# Design review: a minibinder against a Planctomycetota STAS domain-containing protein

Target, possibly one domain of the full protein: MLAIAPGWELEVDRGPGWLLAKLKSGDVNASDTPPLADELWSMLERHFVYRVVLDLDEIELLHSYLLGQLVLLDKRVREHGGMMRLCGLSSFNQRVLRLHGLDVRFPTYGDLEEAVMGFSRKPR

Starting binder, 67 residues: SVAEIVRRLRREFQRASRAGDFDAMARALQQLYALGTELLRRGENADGAVQAYIELSHEYMEARRRQ

Predicted structure:
Amino acid sequence: MLAIAPGWELEVDRGPGWLLAKLKSGDVNASDTPPLADELWSMLERHFVYRVVLDLDEIELLHSYLLGQLVLLDKRVREHGGMMRLCGLSSFNQRVLRLHGLDVRFPTYGDLEEAVMGFSRKPR
Amino acid sequence: SVAEIVRRLRREFQRASRAGDFDAMARALQQLYALGTELLRRGENADGAVQAYIELSHEYMEARRRQ
């Protein structure tokens, strides 16, 4: 568990060839500018792992600052031949991605296991 | 109609913003979130509610940052 800003924590694990991260948001007074991209990038660089799964199931809104952080991190990992996958998004947040034109850019999965395996169950 | 509800909530947010009333701004945002979530649950077009929520959430965070 790594505190990255007031009201924000990263719960990080390693898998074979992956960094697995869950972004946790605390109470109502959480910072609106968590340095997510820089913190995750530091961990990726430290471990020489450029494939990351980010679990967002505790995030109520992917506001524009968080989206910008995701774009920045995605760019950095791709520049190193890696990739970023997202999981745990609510239907509301999936629509937020779509409305920003980011739904194709960020492959999304139902949970961490699906994201690591690279498949999604067919939508009903 | 959904469009009328969204316009009302935008106006409520704008009035609260001019008054510096962050609690009222947050209440308008919560109502937009609930509306969008319910529309998505019903399989109805939620884009207006979700877009309004995105835009006003950005304004709310900017206003809070200036405090």

The binder's second and third helices meet a hydrophobic patch formed by the target's helical Phe92, Val96 and Leu99 and its loop residue Leu61. Target Asp32, Glu60, His63, Arg95 and His100 add polar and charged groups, and two salt bridges join binder Asp47 to target Arg95 and binder Arg65 to target Asp32.

All structures and binding effects here are computed, and none has been checked by experiment. Each round modifies the parent sequence, the best design so far.

## Round 1: p.Ser57Val

With p.Ser57Val in helix 3, predicted binding is stronger. Serine only grazes target Leu61, whereas valine packs against it, and binder Met61 gains contact with target Tyr65. A small nonpolar side chain probably suits the leucine better than a hydroxyl does. Val57 enters the parent sequence.

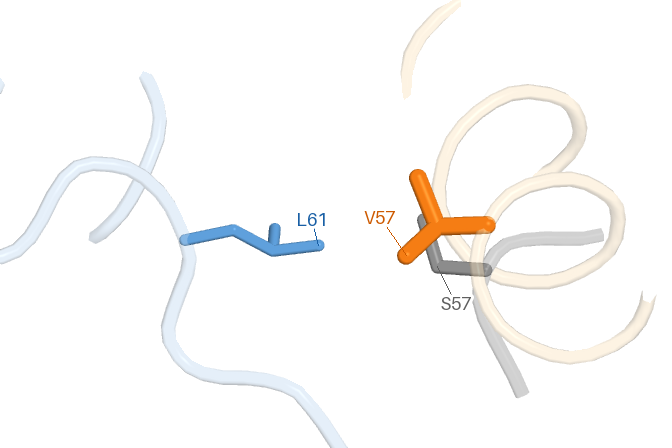
The p.Ser57Val replacement beside target Leu61, with the old side chain gray, the new one orange and target residues blue. Dashes in these pictures mark polar contacts in a single prediction; the text follows the consensus of the predictions, so the two can differ.

## Round 2: p.Leu40Lys and p.Met61Arg

Combining p.Leu40Lys and p.Met61Arg makes predicted affinity fall sharply. In the parent sequence, Leu40 rests on target Ser91, Phe92 and Arg95, and Met61 on target Asp32, His63 and Tyr65. The variant cannot be placed reliably. Charge may disrupt either packing site, but the effects are not separated. Neither replacement is kept.

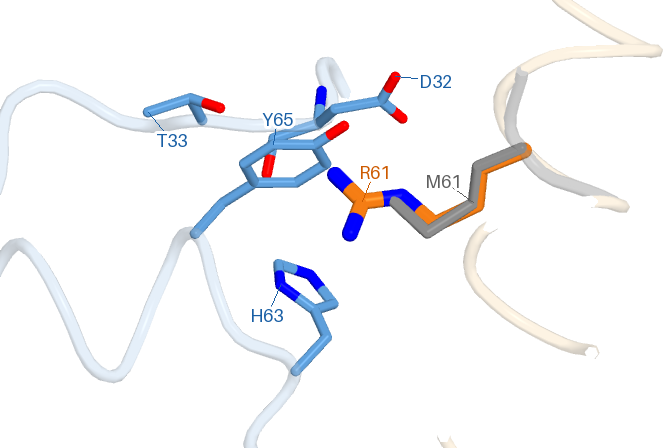
The p.Met61Arg replacement, laid onto the earlier design's pose, with target Asp32, Thr33, His63 and Tyr65.

## Round 3: p.Gln51Leu

Predicted affinity rises with p.Gln51Leu. This helix 3 position goes from brushing target Leu99 to packing against it, plausibly extending the hydrophobic interface. Leu51 is carried forward.

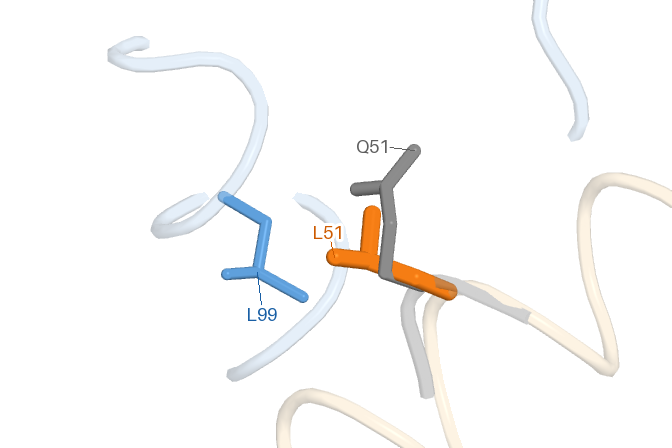
The p.Gln51Leu replacement beside target Leu99.

## Round 4: p.Tyr33Phe

After p.Tyr33Phe in helix 2, predicted binding is much weaker. Tyrosine lies against target Glu60 and Phe92, and removing its hydroxyl leaves no dependable model of the complex. The hydroxyl may matter in this sequence context, though the contacts do not show how. The parent sequence stands.

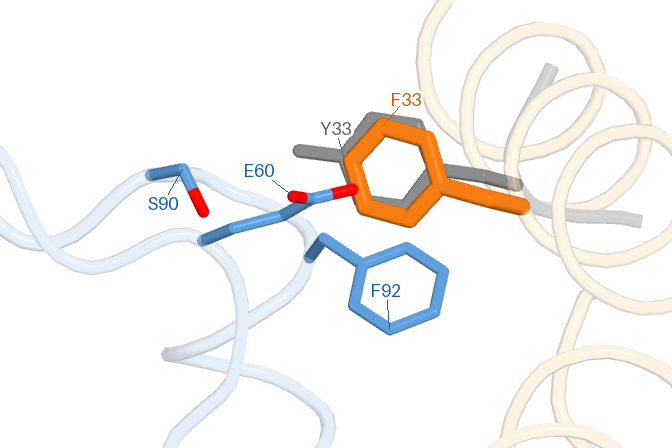
The p.Tyr33Phe replacement with target Glu60, Ser90 and Phe92.

## Round 5: p.Val50Ile

The helix 3 replacement p.Val50Ile strengthens predicted binding. Both side chains contact target Phe92, Arg95 and Leu99. Isoleucine may fill the space better in this background, but the unchanged partners leave the gain unexplained. Ile50 is adopted.

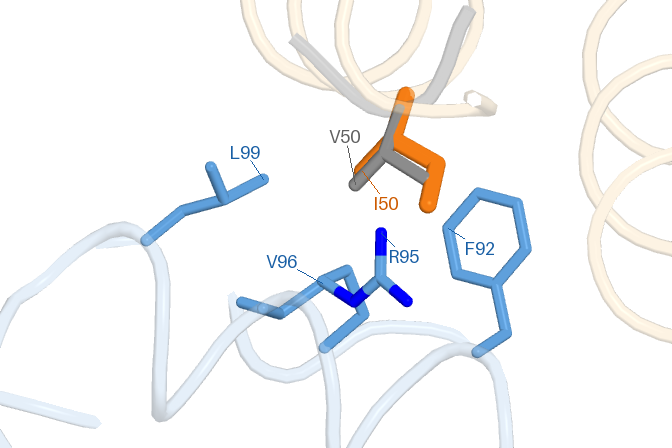
The p.Val50Ile replacement among target Phe92, Arg95, Val96 and Leu99.

## Round 6: p.Tyr33Glu and p.Val57Ile

When p.Tyr33Glu accompanies p.Val57Ile, predicted affinity falls steeply. The variant's placement is uncertain, so only the old contacts are available: binder Tyr33 on target Glu60 and Phe92, and binder Val57 on target Leu61. Glutamate removes a ring and could repel Glu60, but the larger isoleucine may also be responsible. Both are discarded.

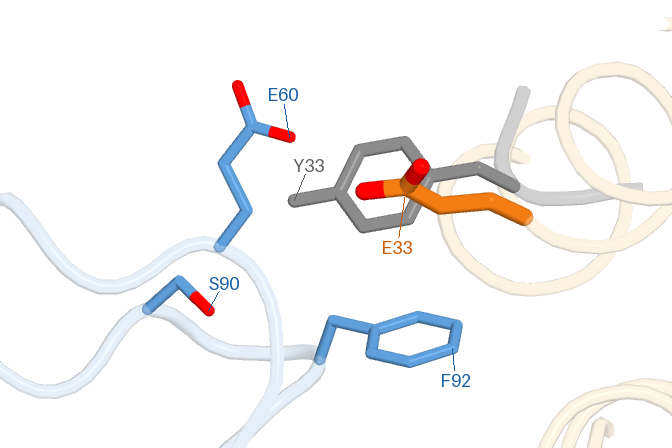
The p.Tyr33Glu replacement with target Glu60, Ser90 and Phe92.

## Round 7: p.Leu40Ala

Predicted binding is far weaker with p.Leu40Ala. Leucine reaches from helix 2 to target Ser91 and Phe92, while the alanine variant has no trustworthy bound arrangement. A methyl group is probably too short to maintain that packing. Leu40 stays.

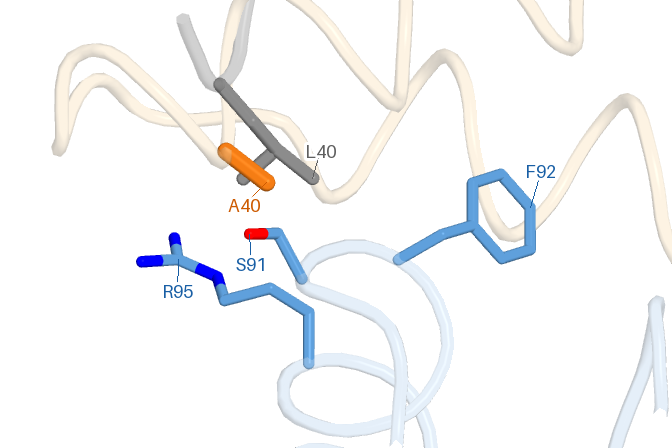
The p.Leu40Ala replacement near target Ser91, Phe92 and Arg95.

## Round 8: p.Val57Ile

On its own, p.Val57Ile causes a large fall in predicted affinity. Valine sits against target Leu61, and with one more carbon the complex is no longer modeled reliably, suggesting a tight size limit. This replacement could account for the loss in round 6 without any help from glutamate. The parent sequence keeps Val57.

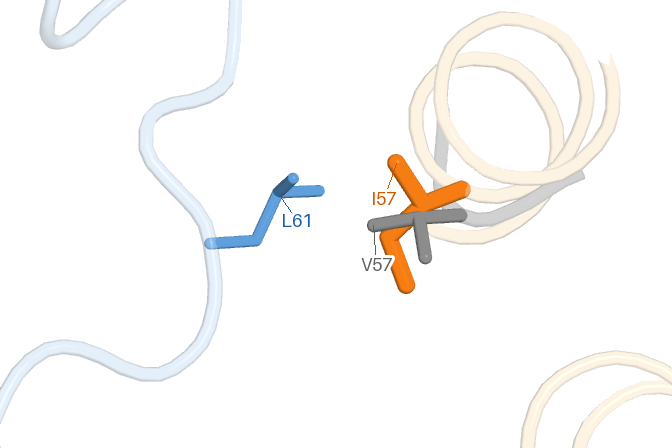
The p.Val57Ile replacement beside target Leu61.

## Round 9: p.Thr37Lys and p.Arg64Lys

Together, p.Thr37Lys and p.Arg64Lys leave predicted binding essentially unchanged. Binder Lys37 packs against target Phe92, which threonine only skims, while position 64 loses its faint contact with target Val28 and Asn29. Binder His58 gains a hydrogen bond to target Ser64. These shifts may be minor or may cancel, and the pair is not adopted.

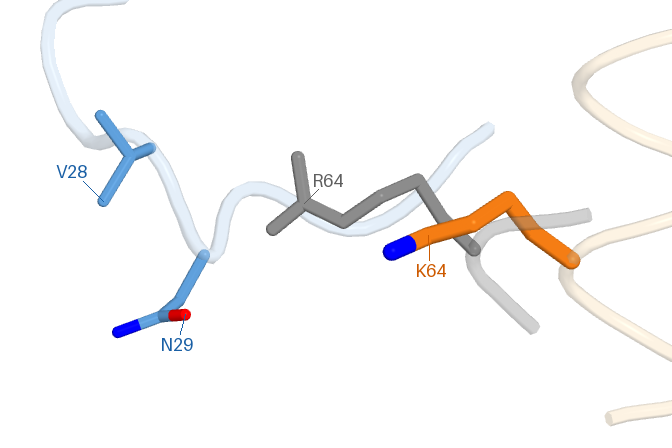
The p.Arg64Lys replacement with target Val28 and Asn29.

## Round 10: p.Tyr33Phe and p.Ile54His

With p.Tyr33Phe and p.Ile54His, predicted affinity rises. Where binder Ile54 contacts target Val96, His54 also meets target His63, Ser64 and His100 and hydrogen-bonds to the backbone of target Leu62. Binder Phe33 keeps contact with target Phe92 but not Glu60. Binder Glu62 and Arg65 gain hydrogen bonds to target Tyr65, while binder His58 loses one to the backbone of target Ser64.

Histidine offers both a ring and polar atoms, which plausibly suits a position between the target's helix and loop. Round 4 hints that it drives the gain, but the background differs and His54 is not tested alone. Both replacements join the parent sequence.

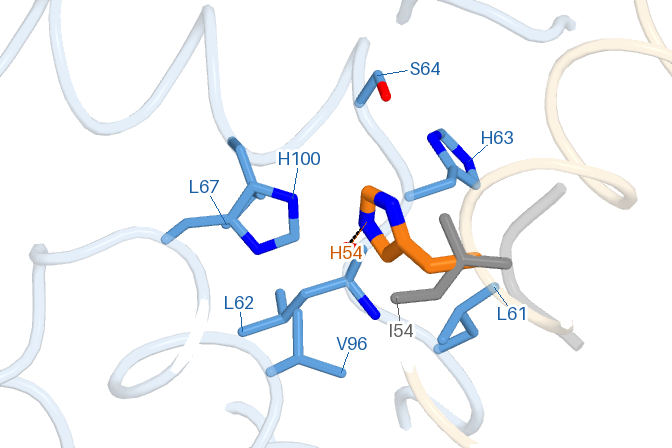
The p.Ile54His replacement among target Leu62, His63, Ser64, Val96 and His100.

## Round 11: p.Leu40Ile and p.Arg65Gln

Pairing p.Leu40Ile with p.Arg65Gln greatly weakens predicted binding. Binder Leu40 contacts target Ser91 and Phe92, and binder Arg65 makes a salt bridge to target Asp32 and a hydrogen bond to target Tyr65. No credible placement emerges for the variant. Glutamine's lack of charge, isoleucine's different branching, or both could be the cause. Neither is retained.

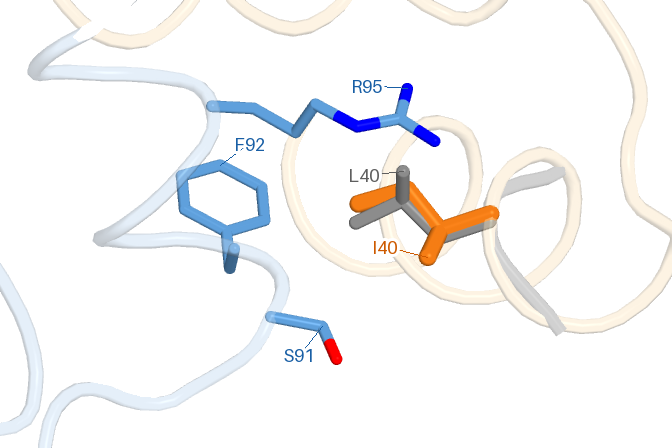
The p.Leu40Ile replacement near target Ser91, Phe92 and Arg95.

## Round 12: p.Tyr53Trp

Predicted affinity falls with p.Tyr53Trp in helix 3. Either ring spans target Leu61 and Phe92, but the neighbors adjust. Binder Phe33 gains contact with target Leu61 as binder Val57 loses it. Binder His58 gains a hydrogen bond to target Ser64, and binder Arg65 stops packing against target Asp32. The bulkier ring seems to disturb the surrounding fit, and Tyr53 remains.

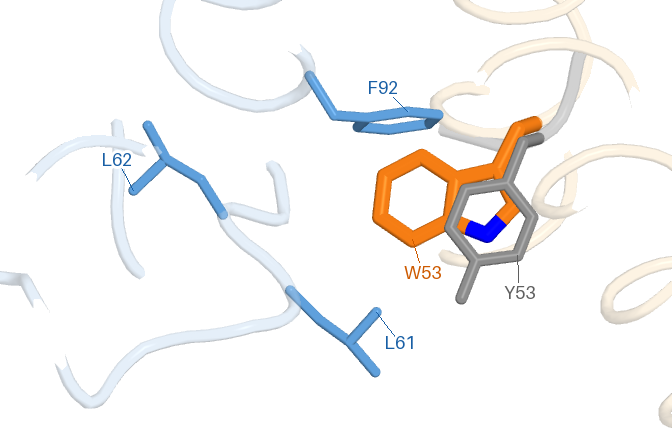
The p.Tyr53Trp replacement with target Leu61, Leu62 and Phe92.

## Round 13: p.Ile50Val

The reversion p.Ile50Val leaves predicted affinity about level. Valine keeps the contacts with target Phe92, Arg95 and Leu99 and adds Val96, while binder His54 picks up target Leu61. Isoleucine's earlier advantage apparently depends on context. The parent sequence is unchanged.

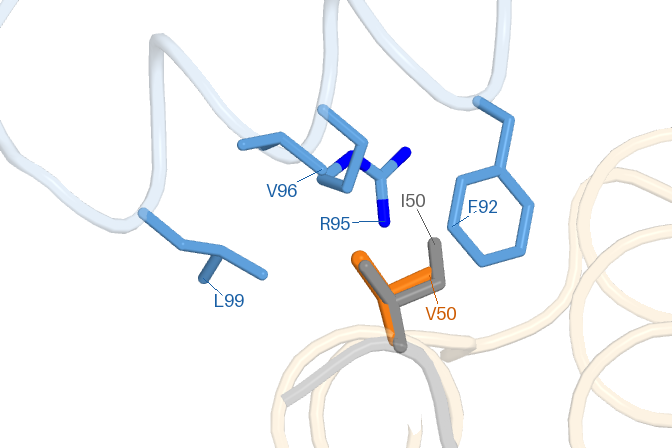
The p.Ile50Val replacement among target Phe92, Arg95, Val96 and Leu99.

## Round 14: p.His54Tyr

With p.His54Tyr, predicted binding is much weaker. Tyrosine preserves the hydrogen bond to the backbone of target Leu62 and adds bonds to target Ser64. Binder His58 gains contacts with target His63 and Ser64, but target Tyr65 loses its packing with binder His58 and Met61 and its hydrogen bond with binder Glu62. Those losses may outweigh the local gains. His54 is retained.

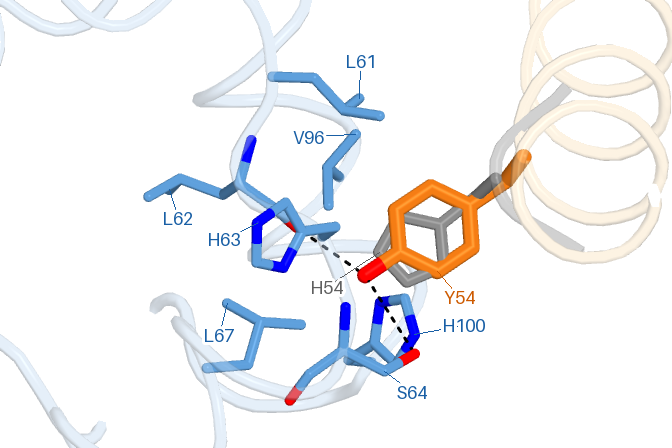
The p.His54Tyr replacement among target Leu61, Leu62, His63, Ser64, Val96 and His100.

## Round 15: p.Thr37Lys and p.Ile50Val

Predicted binding is stronger when p.Thr37Lys joins p.Ile50Val. Valine again adds target Val96, while lysine, like threonine, only grazes target Phe92. Binder His58 gains packing against target Ser64, and binder Leu51 and Arg65 lose theirs against target Leu99 and Asp32, respectively. Since valine alone is neutral in the same parent sequence, Lys37 appears to contribute, perhaps jointly with it, though the contacts do not explain why. Both are kept.

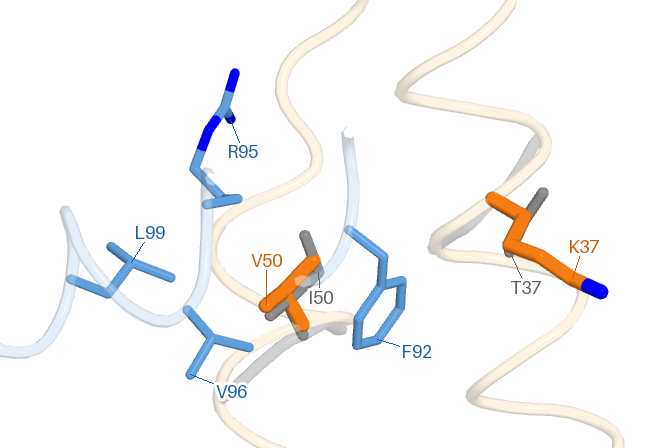
The p.Ile50Val and p.Thr37Lys replacements with target Phe92, Arg95, Val96 and Leu99.

## Round 16: p.Glu62Asp

Following p.Glu62Asp in helix 3, predicted affinity falls a long way. Glutamate hydrogen-bonds to target Tyr65, which aspartate scarcely reaches, and binder Arg65 also loses its packing against that ring. As the charge is the same, length is the likely issue. Glu62 stays.

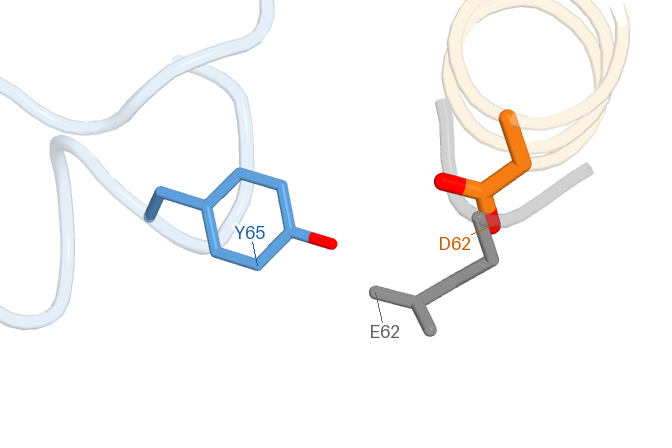
The p.Glu62Asp replacement beside target Tyr65.

## The resulting design

The best design overall comes from round 15: SVAEIVRRLRREFQRASRAGDFDAMARALQQLFALGKELLRRGENADGAVLAYHELVHEYMEARRRQ

It carries p.Tyr33Phe, p.Thr37Lys, p.Gln51Leu, p.Ile54His and p.Ser57Val, with position 50 back at valine. Its predicted binding is far stronger than the starting binder's, and its interface is modeled with confidence.

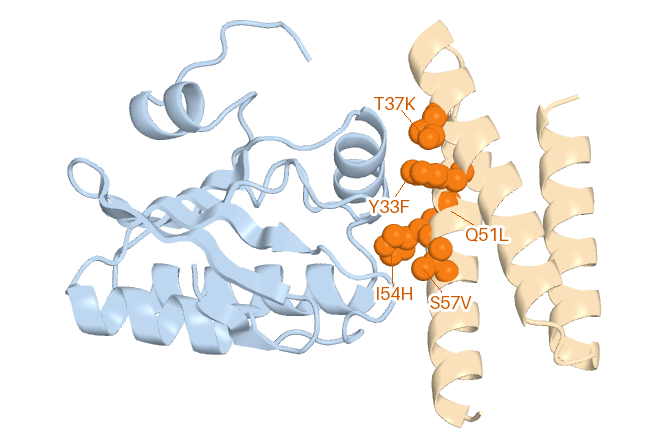
The whole final complex, with the target pale blue, the binder pale orange and side chains that differ from the start as orange spheres.

## What this target wants from a binder

The predictions favor closely sized hydrophobic side chains over the target's nonpolar patch. Binder Phe33, Leu40, Val50 and Tyr53 gather around target Phe92, while binder Tyr53 and Val57 cover target Leu61. Position 50 accepts valine or isoleucine, and leucine is preferred to glutamine at 51, although its packing does not persist. Phe33 is favored only alongside His54, and Lys37 only in the pairing with Val50.

Along the target's loops, the models favor polar groups with suitable reach: binder His54 for the backbone of target Leu62, and binder Glu62 and Arg65 for target Tyr65, which binder His58 and Met61 also pack against. Salt bridges link binder Asp47 to target Arg95 and Arg98, and binder Arg65 to target Asp32.

The predictions argue against extra bulk in the binder, as in Trp53, Tyr54 or Ile57, and against shortening to Ala40 or Asp62. Glu33, Lys40, Ile40, Arg61 and Gln65 also warrant caution, though each appears only in an unfavorable pair.